# Side-chain replacements in an antibody Fv against an AlpA family regulator

The target is an AlpA family transcriptional regulator from Acinetobacter.

Target sequence: MTLKEQYARVKQLASAPSTPEKIYTVKTGENAGMKRKVSAKPERVGLLPVSEKTIWEWVRQGKFPKPIKVSANVTVWRLSEIQAWMEEKGMGVSQ

Starting Fv, numbered sequentially along each chain: VH: QVQLVQSGAEVKKPGASVKVSCKAFGYTFTDFYIHWVRQAPGQGLEWVGWIDPDDGETNYAQKFQGRVTMTRDTSISTAYMELSRLRSDDTAVYYCARGWPIVPPLVIWGQGTMVTVSS VL: DIQMTQSPSSVSASVGDRVTIACRASESVSYHLNWYQQRPGKAPQLLIYAAFLVLSGVPSRFSGSGSGTDFTLTINSLQPEDFATYYCQQYRRGRLTFGGGTKLEIK

Co-folded model of the target and the binder:
């Protein structure tokens, strides 16, 4: 990583497990008896092994670095703050 | 401050078992996993597994399934690794190391315990 | 378990050289990869985590790069204290695997 990559979004920090493809039979309505496919979703592996929901709950509780709201739809963290948090909380390196 | 202190060297015969201890100091023992990593003389590092001291959950490397048991005693902040049916190629230094489940790199290591398996 | 292949197994180099050590995973580990330095008779010491994050206090001549299956540790301007064995280690899904190690020797 270079000095130019200073920010991360929640999807780069969080992880999500894979979900398999599902096929089910529609039970009611005009399409009853037809088969429908829910696409598989691949695992998403971010920096931390926790969900986006967990990241936001930690922020709410004051247990994680506060994000920066850049615009209505863009919220980011400084990677230097995430690194400091990981080293302090998980590695026993504190200033 | 934060440190892991392991039990002393062991000499065992093939077929025996060994139990190595790892006592934690300077932090809340149940907040972090304890990993076990071994290193045969002149060889590389090999992960054996981890234990979560909070609930006793374990995860073992495939190679050690069926021969290793990891336990802990939270009242004395101590983790244990027991390896059974020892053979000569189990001769190694066995390290414990602290790992946070959220941030898994291993920064805090014990001093190592030499286990020698010889006839 | 995911296999980690490290190359070269050893390298001879001079002080001031740039040294590159490679690590390959048998399947993707994203950037869940650490690099450790180990001196004789000592426990390993973390250098780099998450493939590219240099641990605070580690000299800036150390850098890591890569993601997925192919990773590189680079030492720019080798110093006398850098002669040691280096290990990569993946941690995807909470299971760890180390590479076989690269011994860095003074020429």
């Amino acid at each position: 990583m270079t000095l130019k990559e200073q920010y991360a979004r929640v999807k780069q920090l969080a992880s999500a497990p894979s979900t398999p493809e599902k096929i089910y039979t529609v039970k009611t309505g005009e399409n009853a008896g037809m088969k429908r496919k829910v696409s598989a979703k691949p695992e998403r592996v971010g920096l931390l092994p926790v969900s986006e929901k967990t990241i936001w709950e930690w922020v709410r509780q004051g247990k994680f670095p506060k994000p920066i709201k850049v615009s209505a739809n863009v919220t980011v963290w400084r990677l230097s703050e995430i690194q400091a948090w990981m080293e302090e909380k998980g590695m026993g390196v504190s200033q | 401050q934060v440190q892991l202190v392991q039990s002393g060297a062991e000499v065992k015969k093939p077929g025996a078992s060994v139990k190595v201890s790892c006592k934690a100091f300077g932090y809340t023992f149940t907040d972090f996993y304890i990993h076990w990593v071994r290193q045969a003389p002149g060889q590389g590092l090999e992960w054996v597994g981890w234990i979560d001291p909070d609930d006793g959950e374990t995860n073992y490397a495939q190679k050690f399934q069926g021969r290793v048991t990891m336990t802990r005693d939270t009242s004395i902040s101590t983790a244990y690794m027991e390896l059974s049916r020892l053979r000569s190629d189990d001769t190694a230094v066995y390290y414990c190391a602290r790992g946070w489940p959220i941030v898994p790199p291993l920064v805090i290591w014990g001093q190592g315990t030499m286990v020698t398996v010889s006839s | 378990d995911i296999q980690m292949t490290q190359s070269p197994s050893s390298v001879s180099a001079s002080v001031g050289d740039r040294v590159t050590i490679a690590c390959r995973a048998s399947e993707s580990v994203s950037y869940h990869l650490n690099w450790y330095q180990q001196r004789p008779g000592k426990a390993p010491q973390l250098l780099i985590y998450a493939a590219f994050l240099v641990l605070s206090g580690v000299p800036s001549r150390f850098s890591g790069s890569g993601s997925g299956t192919d990773f590189t540790l680079t030492i720019n301007s080798l110093q006398p204290e850098d002669f040691a064995t280096y290990y990569c280690q993946q941690y995807r899904r909470g299971r760890l695997t180390f590479g076989g190690g690269t011994k860095l020797e003074i020429k």

All structures and binding outcomes here are computational predictions, and none has been measured.

1. The first design, VL G94Y, scores far below the starting Fv, which remains the current lead. G94 in CDR-L3 has no consistent contact with the target, and with tyrosine there the complex cannot be placed reliably. Lost side-chain contacts therefore offer no explanation. The loop may need glycine's backbone freedom or lack room for a ring.

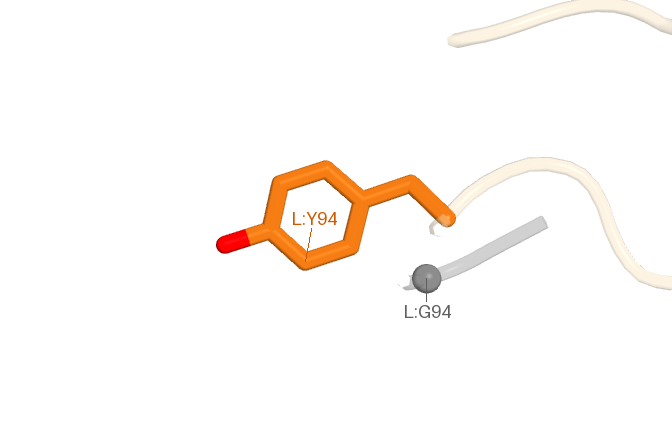
VL G94Y is overlaid on the earlier pose, with the old side chain gray and the new one orange; target residues, blue in close-ups, are too distant to appear here. Dashes in these pictures mark polar contacts in a single prediction; the text counts only contacts that most of the models share.

2. Combining VH W100S with VL R92K gives a design that scores level with the current lead, and neither is kept. In CDR-H3, W100 lies against target W85, K89 and G90, whereas serine makes a hydrogen bond to the G90 backbone. In CDR-L3, the salt bridge from R92 to target E43 fades to a glancing contact. New hydrogen bonds from VH R98 to the backbone of target M91 and G92 may offset these losses.

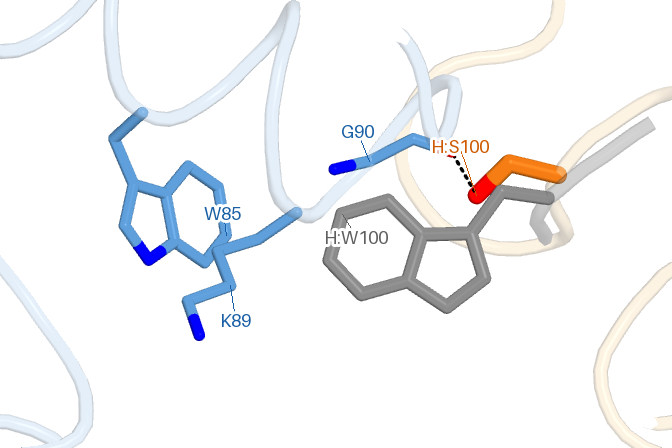
VH W100S is shown with target W85, K89 and G90.

3. With VL S30T and Y31F in CDR-L1, the design scores below the current lead. Threonine rests on target V45 as serine does, and F31 reaches target G46 and L47, where Y31 has no stable contact. VH I102 also gains target P49, but VH W100 loses target K89 and VH V103 loses target M86. Extra contact with the target's loop may not repay the packing lost on its helix.

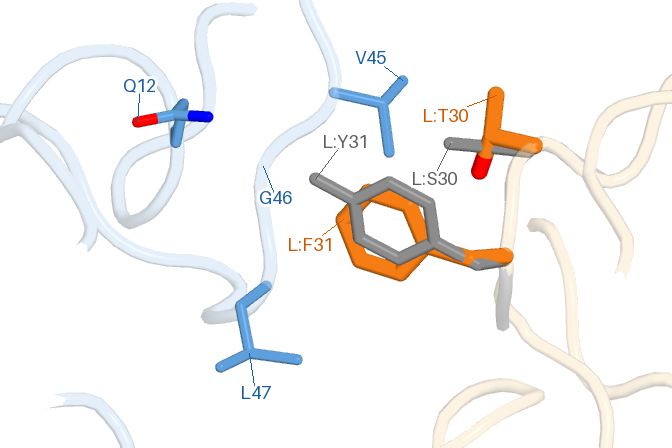
VL S30T and Y31F are shown with target Q12, V45, G46 and L47.

4. VL L53Y and R93K together score far below the current lead. Beforehand, L53 in CDR-L2 touches target Q83, and R93 in CDR-L3 forms a salt bridge with target E43. The new complex is too uncertain for its contacts to be read, so the drop cannot be assigned to either replacement.

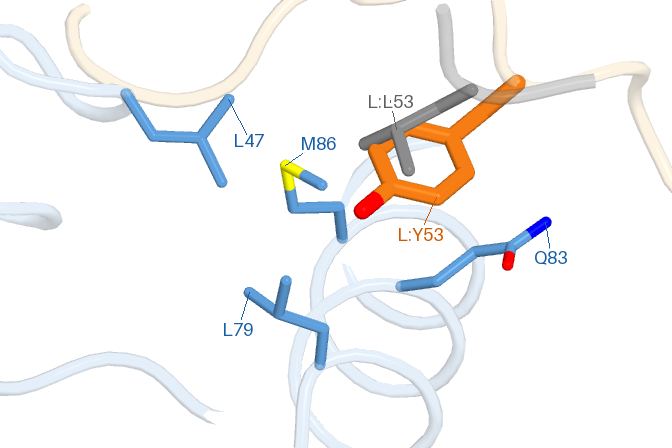
VL L53Y is shown with target L47, L79, Q83 and M86.

5. The design with VH P101K and VL L53F scores above the current lead, and both replacements carry forward. VH P101 only grazes target P49, and lysine finds no lasting partner. At VL 53, leucine meets only target Q83, while phenylalanine also covers L47, L79 and M86. The ring plausibly helps by filling a largely hydrophobic patch between the target's loop and helix, although the lysine's share is not separated out.

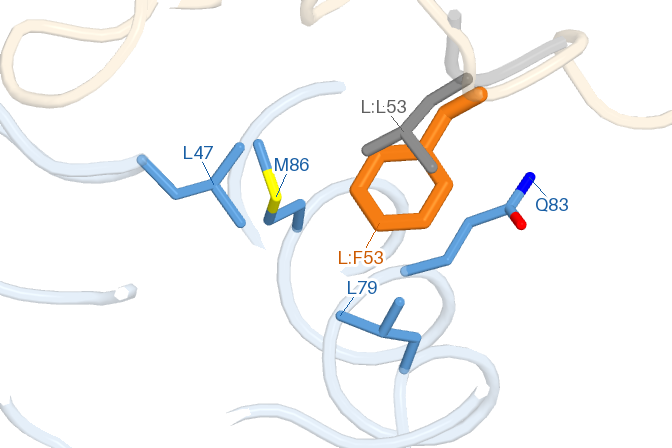
VL L53F is shown with target L47, L79, Q83 and M86.

6. Next come VL Y49E and R92Y, which score far below the current lead. The framework residue Y49 packs against target M86 and E87 and hydrogen-bonds to E87 and the Q83 backbone. Glutamate retains only M86 and brings a negative charge toward the acidic E87. VL Y92 touches target V45 but reduces the salt bridge with target E43 to a hydrogen bond. The Fv shifts and loses packing at target V45, E87 and G90, suggesting that one or both original residues help set its orientation.

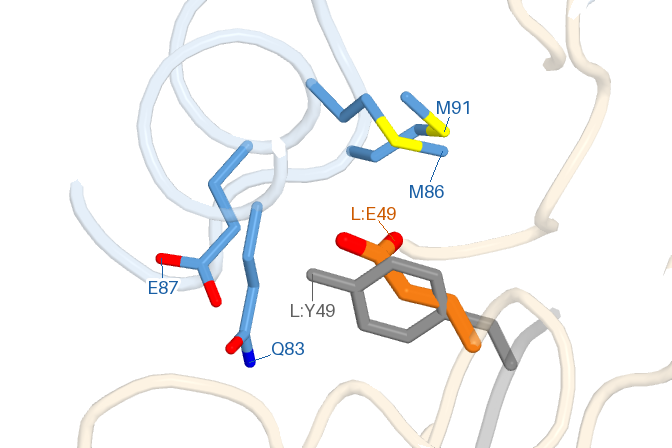
VL Y49E is shown with target Q83, M86, E87 and M91.

7. VL S30G scores about the same as the current lead and is set aside. Serine packs against target V45 and hydrogen-bonds to its backbone, while glycine hardly reaches it. VL H32 meanwhile picks up target P49. The serine's contacts appear either minor or easily compensated.

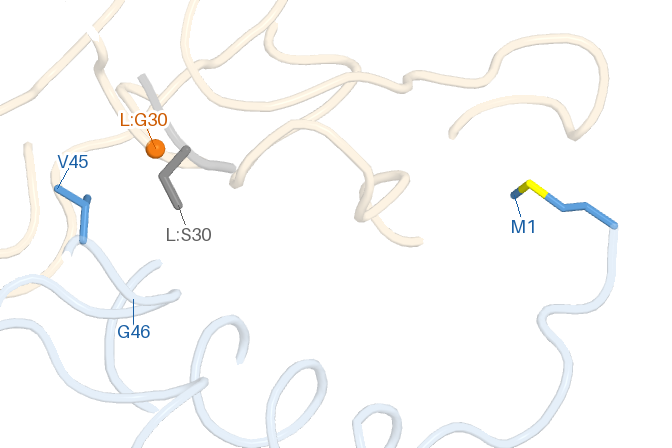
VL S30G is shown with target M1, V45 and G46.

8. Enlarging a CDR-H1 ring through VH F32W leaves the design on a par with the current lead, so F32 stays. Phenylalanine just brushes target K89 and G90. Tryptophan lies across target G90, M91 and G92, and VL L46 also meets M91. More contact at the end of this helix does not by itself improve predicted binding.

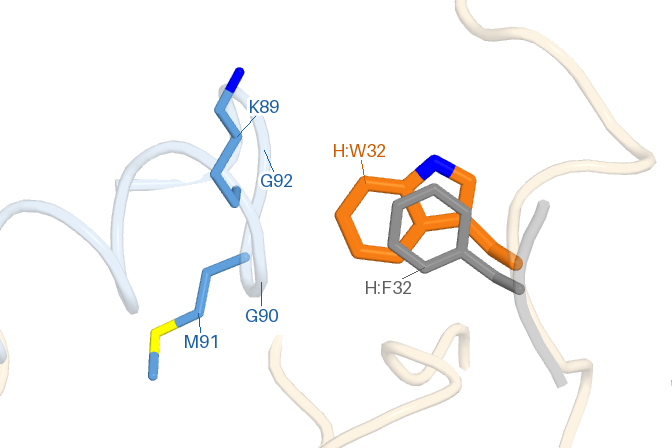
VH F32W is shown with target K89, G90, M91 and G92.

9. VH R98Y, paired with the reversion VL F53L, scores far below the current lead. Tyrosine preserves arginine's hydrogen bond to the backbone of target M91, adds one to G92 and packs against M91. Leucine gives up target L47, L79 and M86, keeping only Q83. Uncovering that patch is a likely cause, consistent with design 5, though removing arginine's charge from the base of CDR-H3 could also matter.

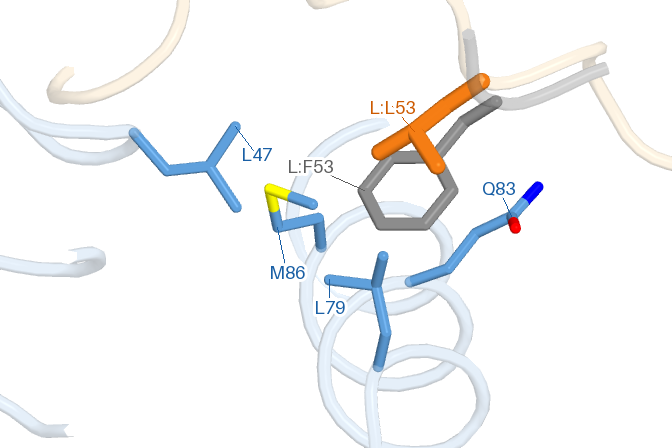
VL F53L is shown with target L47, L79, Q83 and M86.

10. A design carrying VL H32Y and L55K roughly ties with the current lead and is not adopted. H32 touches target V45 and hydrogen-bonds to the backbone of G46 and L47. Tyrosine reaches further, packing against target V45, L47 and P49 and bonding to S15 and the backbone of G46 and L48. VL 55 moves its contact from target E87 to M91, and VL R93 loses its salt bridge to target E43. Gains and losses may cancel.

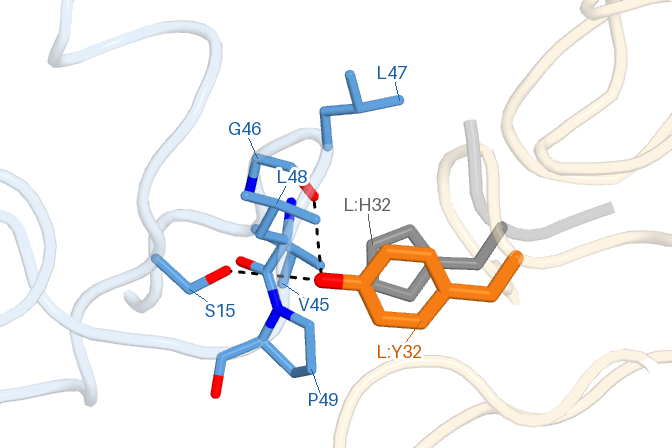
VL H32Y is shown with target S15 and the loop from V45 to P49.

11. With VH F32Y, the design scores neither above nor below the current lead, which stands. Faint contacts with target K89 and G90 give way to packing against M91, while VH W100 loses target K89. Together with design 8, this suggests that the position accepts different aromatic rings without much preference.

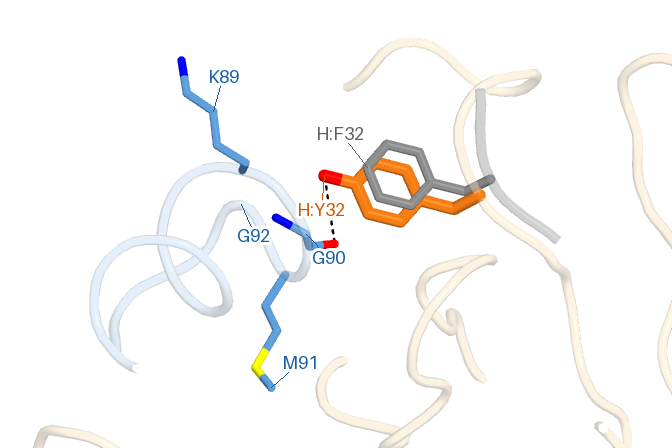
VH F32Y is shown with target K89, G90, M91 and G92.

12. The single replacement VH V107P scores above the current lead and is carried forward. Valine and proline both rest against target M91, so the visible gain lies elsewhere. In CDR-H1, VH Y27 now packs against target V93, and VH T28 hydrogen-bonds to the V93 backbone through both its own backbone and its side chain. Proline restricts backbone motion, and it may shape the base of CDR-H3 so that the target's C-terminal tail can settle along CDR-H1.

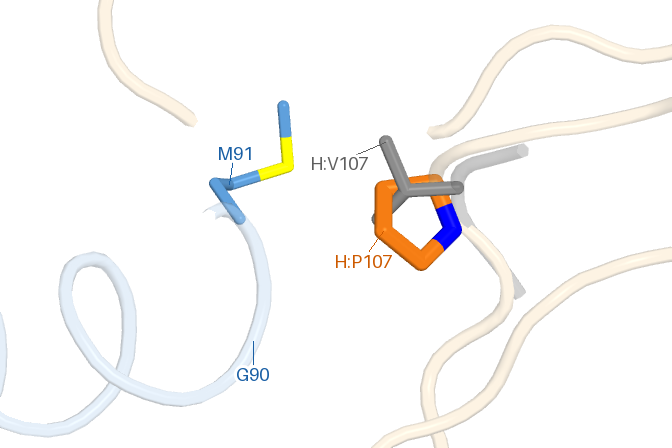
VH V107P is shown with target G90 and M91.

13. VL L55F yields a design that scores below the current lead. Either side chain packs against target E87, and VH R98 gains a hydrogen bond to the backbone of target M91. However, the contacts of VH Y27 and T28 with target V93 disappear. The bulkier ring may displace the tail, undoing what design 12 adds.

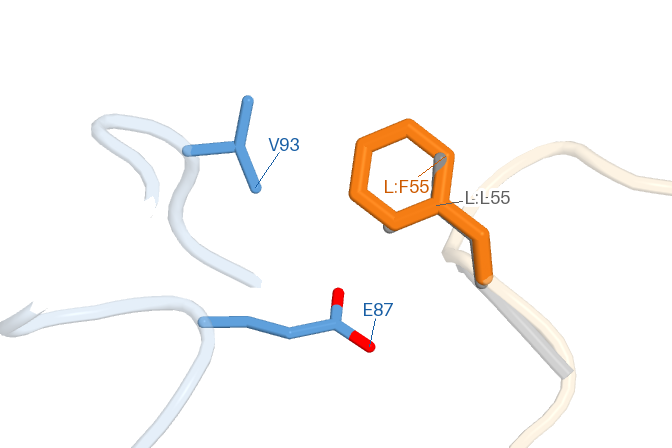
VL L55F is shown with target E87 and V93.

14. When VL H32Y is combined with VL F52H, the design scores below the current lead. Y32 bonds to target S15 and keeps the V45 and G46 contacts, but lacks both histidine's bond to the L47 backbone and the wider packing of design 10. VL F52 touches target L3, whereas histidine there has no regular partner. VH D31 also loses target S94, and VL R93 loses its salt bridge to target E43. Removing a hydrophobic ring from CDR-L2 may loosen the surrounding fit.

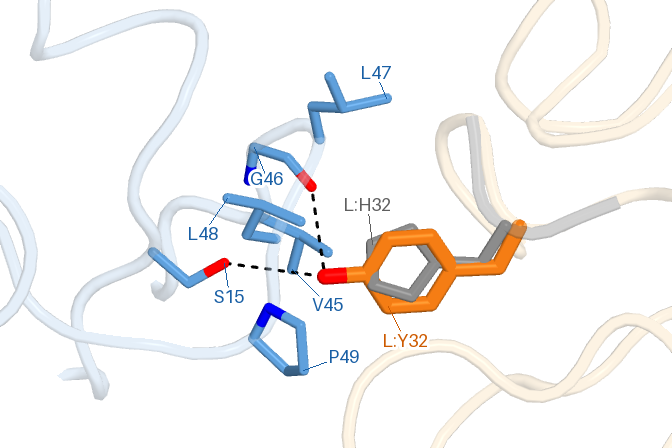
VL H32Y is shown beside target S15, V45, G46, L47, L48 and P49.

15. VH P105L together with VL H32Y scores above the current lead, and both are kept. VH P105 has no persistent contact at this stage, and leucine only skims target G90. VL Y32 extends histidine's packing from target V45 to G46, L47 and P49, and hydrogen-bonds to S15 and the backbone of G46 and L48. VH F32 gains target Q95. Unlike in designs 10 and 14, the VL R93 salt bridge survives. Tyrosine's benefit seems to depend on the accompanying replacement, and leucine may contribute indirectly through the shape of CDR-H3.

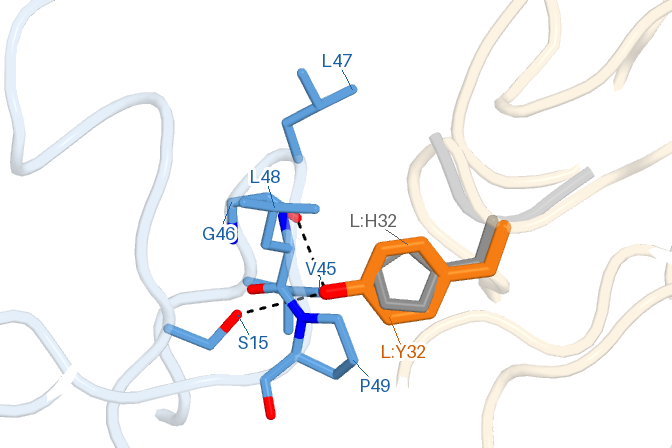
VL H32Y is shown against target S15 and residues V45 through P49.

16. The pair VL Y32Q and L55D scores below the current lead. Glutamine holds on to target V45 and the G46 backbone but loses the ring's other contacts. Aspartate touches target M91 while placing its negative charge near target E87. Despite some new contacts along the helix, VH T28 and F32 lose part of their hold on the tail. Both reduced loop coverage and charge repulsion are plausible causes.

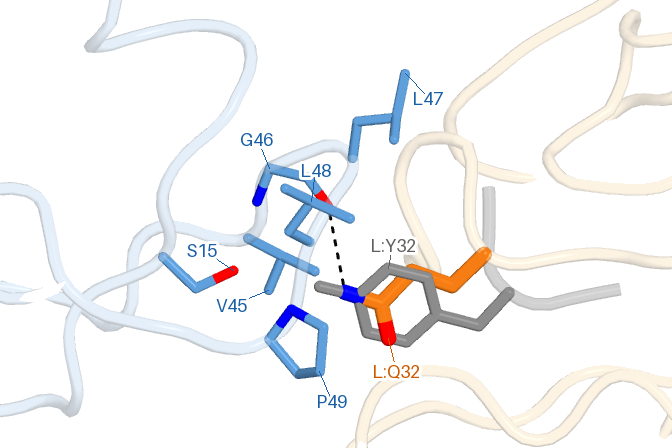
VL Y32Q is shown with target S15 and the loop from V45 to P49.

17. VH T28L scores about even with the current lead, so threonine stays. Leucine cannot make threonine's side-chain hydrogen bond to target V93, but the bond between the two backbones persists, as does packing against target S94. The hydroxyl therefore appears dispensable here.

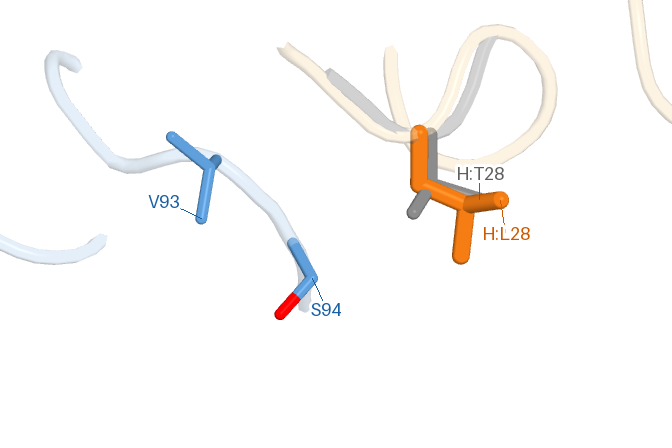
VH T28L is shown with target V93 and S94.

18. Introducing VH I102F and VL F53H produces a design that scores far below the current lead. VH I102 sits against target P49 and W58, and VL F53 against target L3, L47, Q83 and M86. No dependable arrangement emerges after the replacements, so there are no new contacts to compare. Crowding at the first site or added polarity at the second could be responsible.

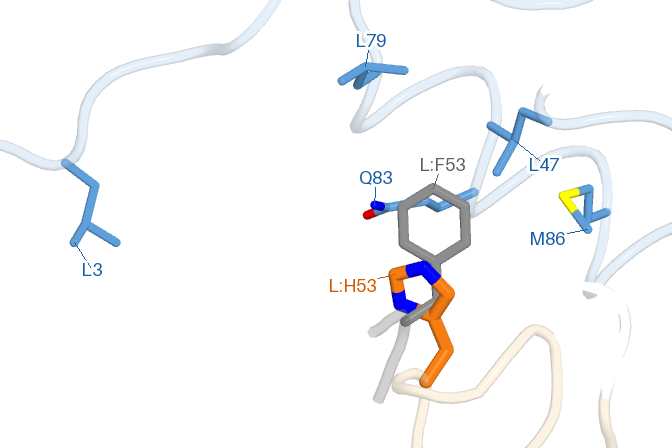
VL F53H is shown with target L3, L47, L79, Q83 and M86.

The best design overall is design 15, which carries VH P101K, P105L and V107P with VL H32Y and L53F. It scores far above the starting Fv, and its interface is predicted with confidence.

Final sequence: VH: QVQLVQSGAEVKKPGASVKVSCKAFGYTFTDFYIHWVRQAPGQGLEWVGWIDPDDGETNYAQKFQGRVTMTRDTSISTAYMELSRLRSDDTAVYYCARGWKIVPLLPIWGQGTMVTVSS VL: DIQMTQSPSSVSASVGDRVTIACRASESVSYYLNWYQQRPGKAPQLLIYAAFFVLSGVPSRFSGSGSGTDFTLTINSLQPEDFATYYCQQYRRGRLTFGGGTKLEIK

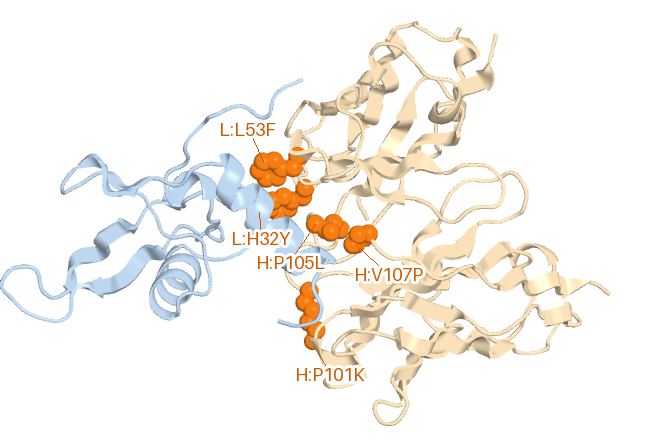
The whole final complex is shown with the target pale blue, the binder pale orange and the side chains that differ from the start as orange spheres.

The predictions favor a binder that covers the target's loop from E43 to P49, its helix from Q83 to M91 and its tail from V93 to Q95. At the loop, they favor tyrosine at VL 32, which offers both a flat packing surface and hydrogen bonds, along with arginines at VL 92 and 93 facing target E43. Between loop and helix, they favor a nonpolar phenylalanine at VL 53, beside VL F52. These preferences are inferred from paired replacements.

Along the helix, the favored design keeps VL Y49 against target Q83, M86 and E87, leucine at VL 55, and hydrogen bonds from VL V54 and S56. CDR-H3 supplies hydrophobic packing, with VH I102 on target P49 and W58 and VH V103 on target M86. Proline at VH 107 is the only gain traced to a single replacement, and it comes with CDR-H1 engaging the tail. VH 28, VH 32 and VL 30 tolerate the single replacements tried.

The predictions disfavor tyrosine at VL 94 and phenylalanine at VL 55. With less certainty, they also argue against acidic residues at VL 49 or 55 near target E87, and against leucine or a more polar ring at VL 53. Added contacts tend to pay off when the existing hold on loop, helix and tail is preserved.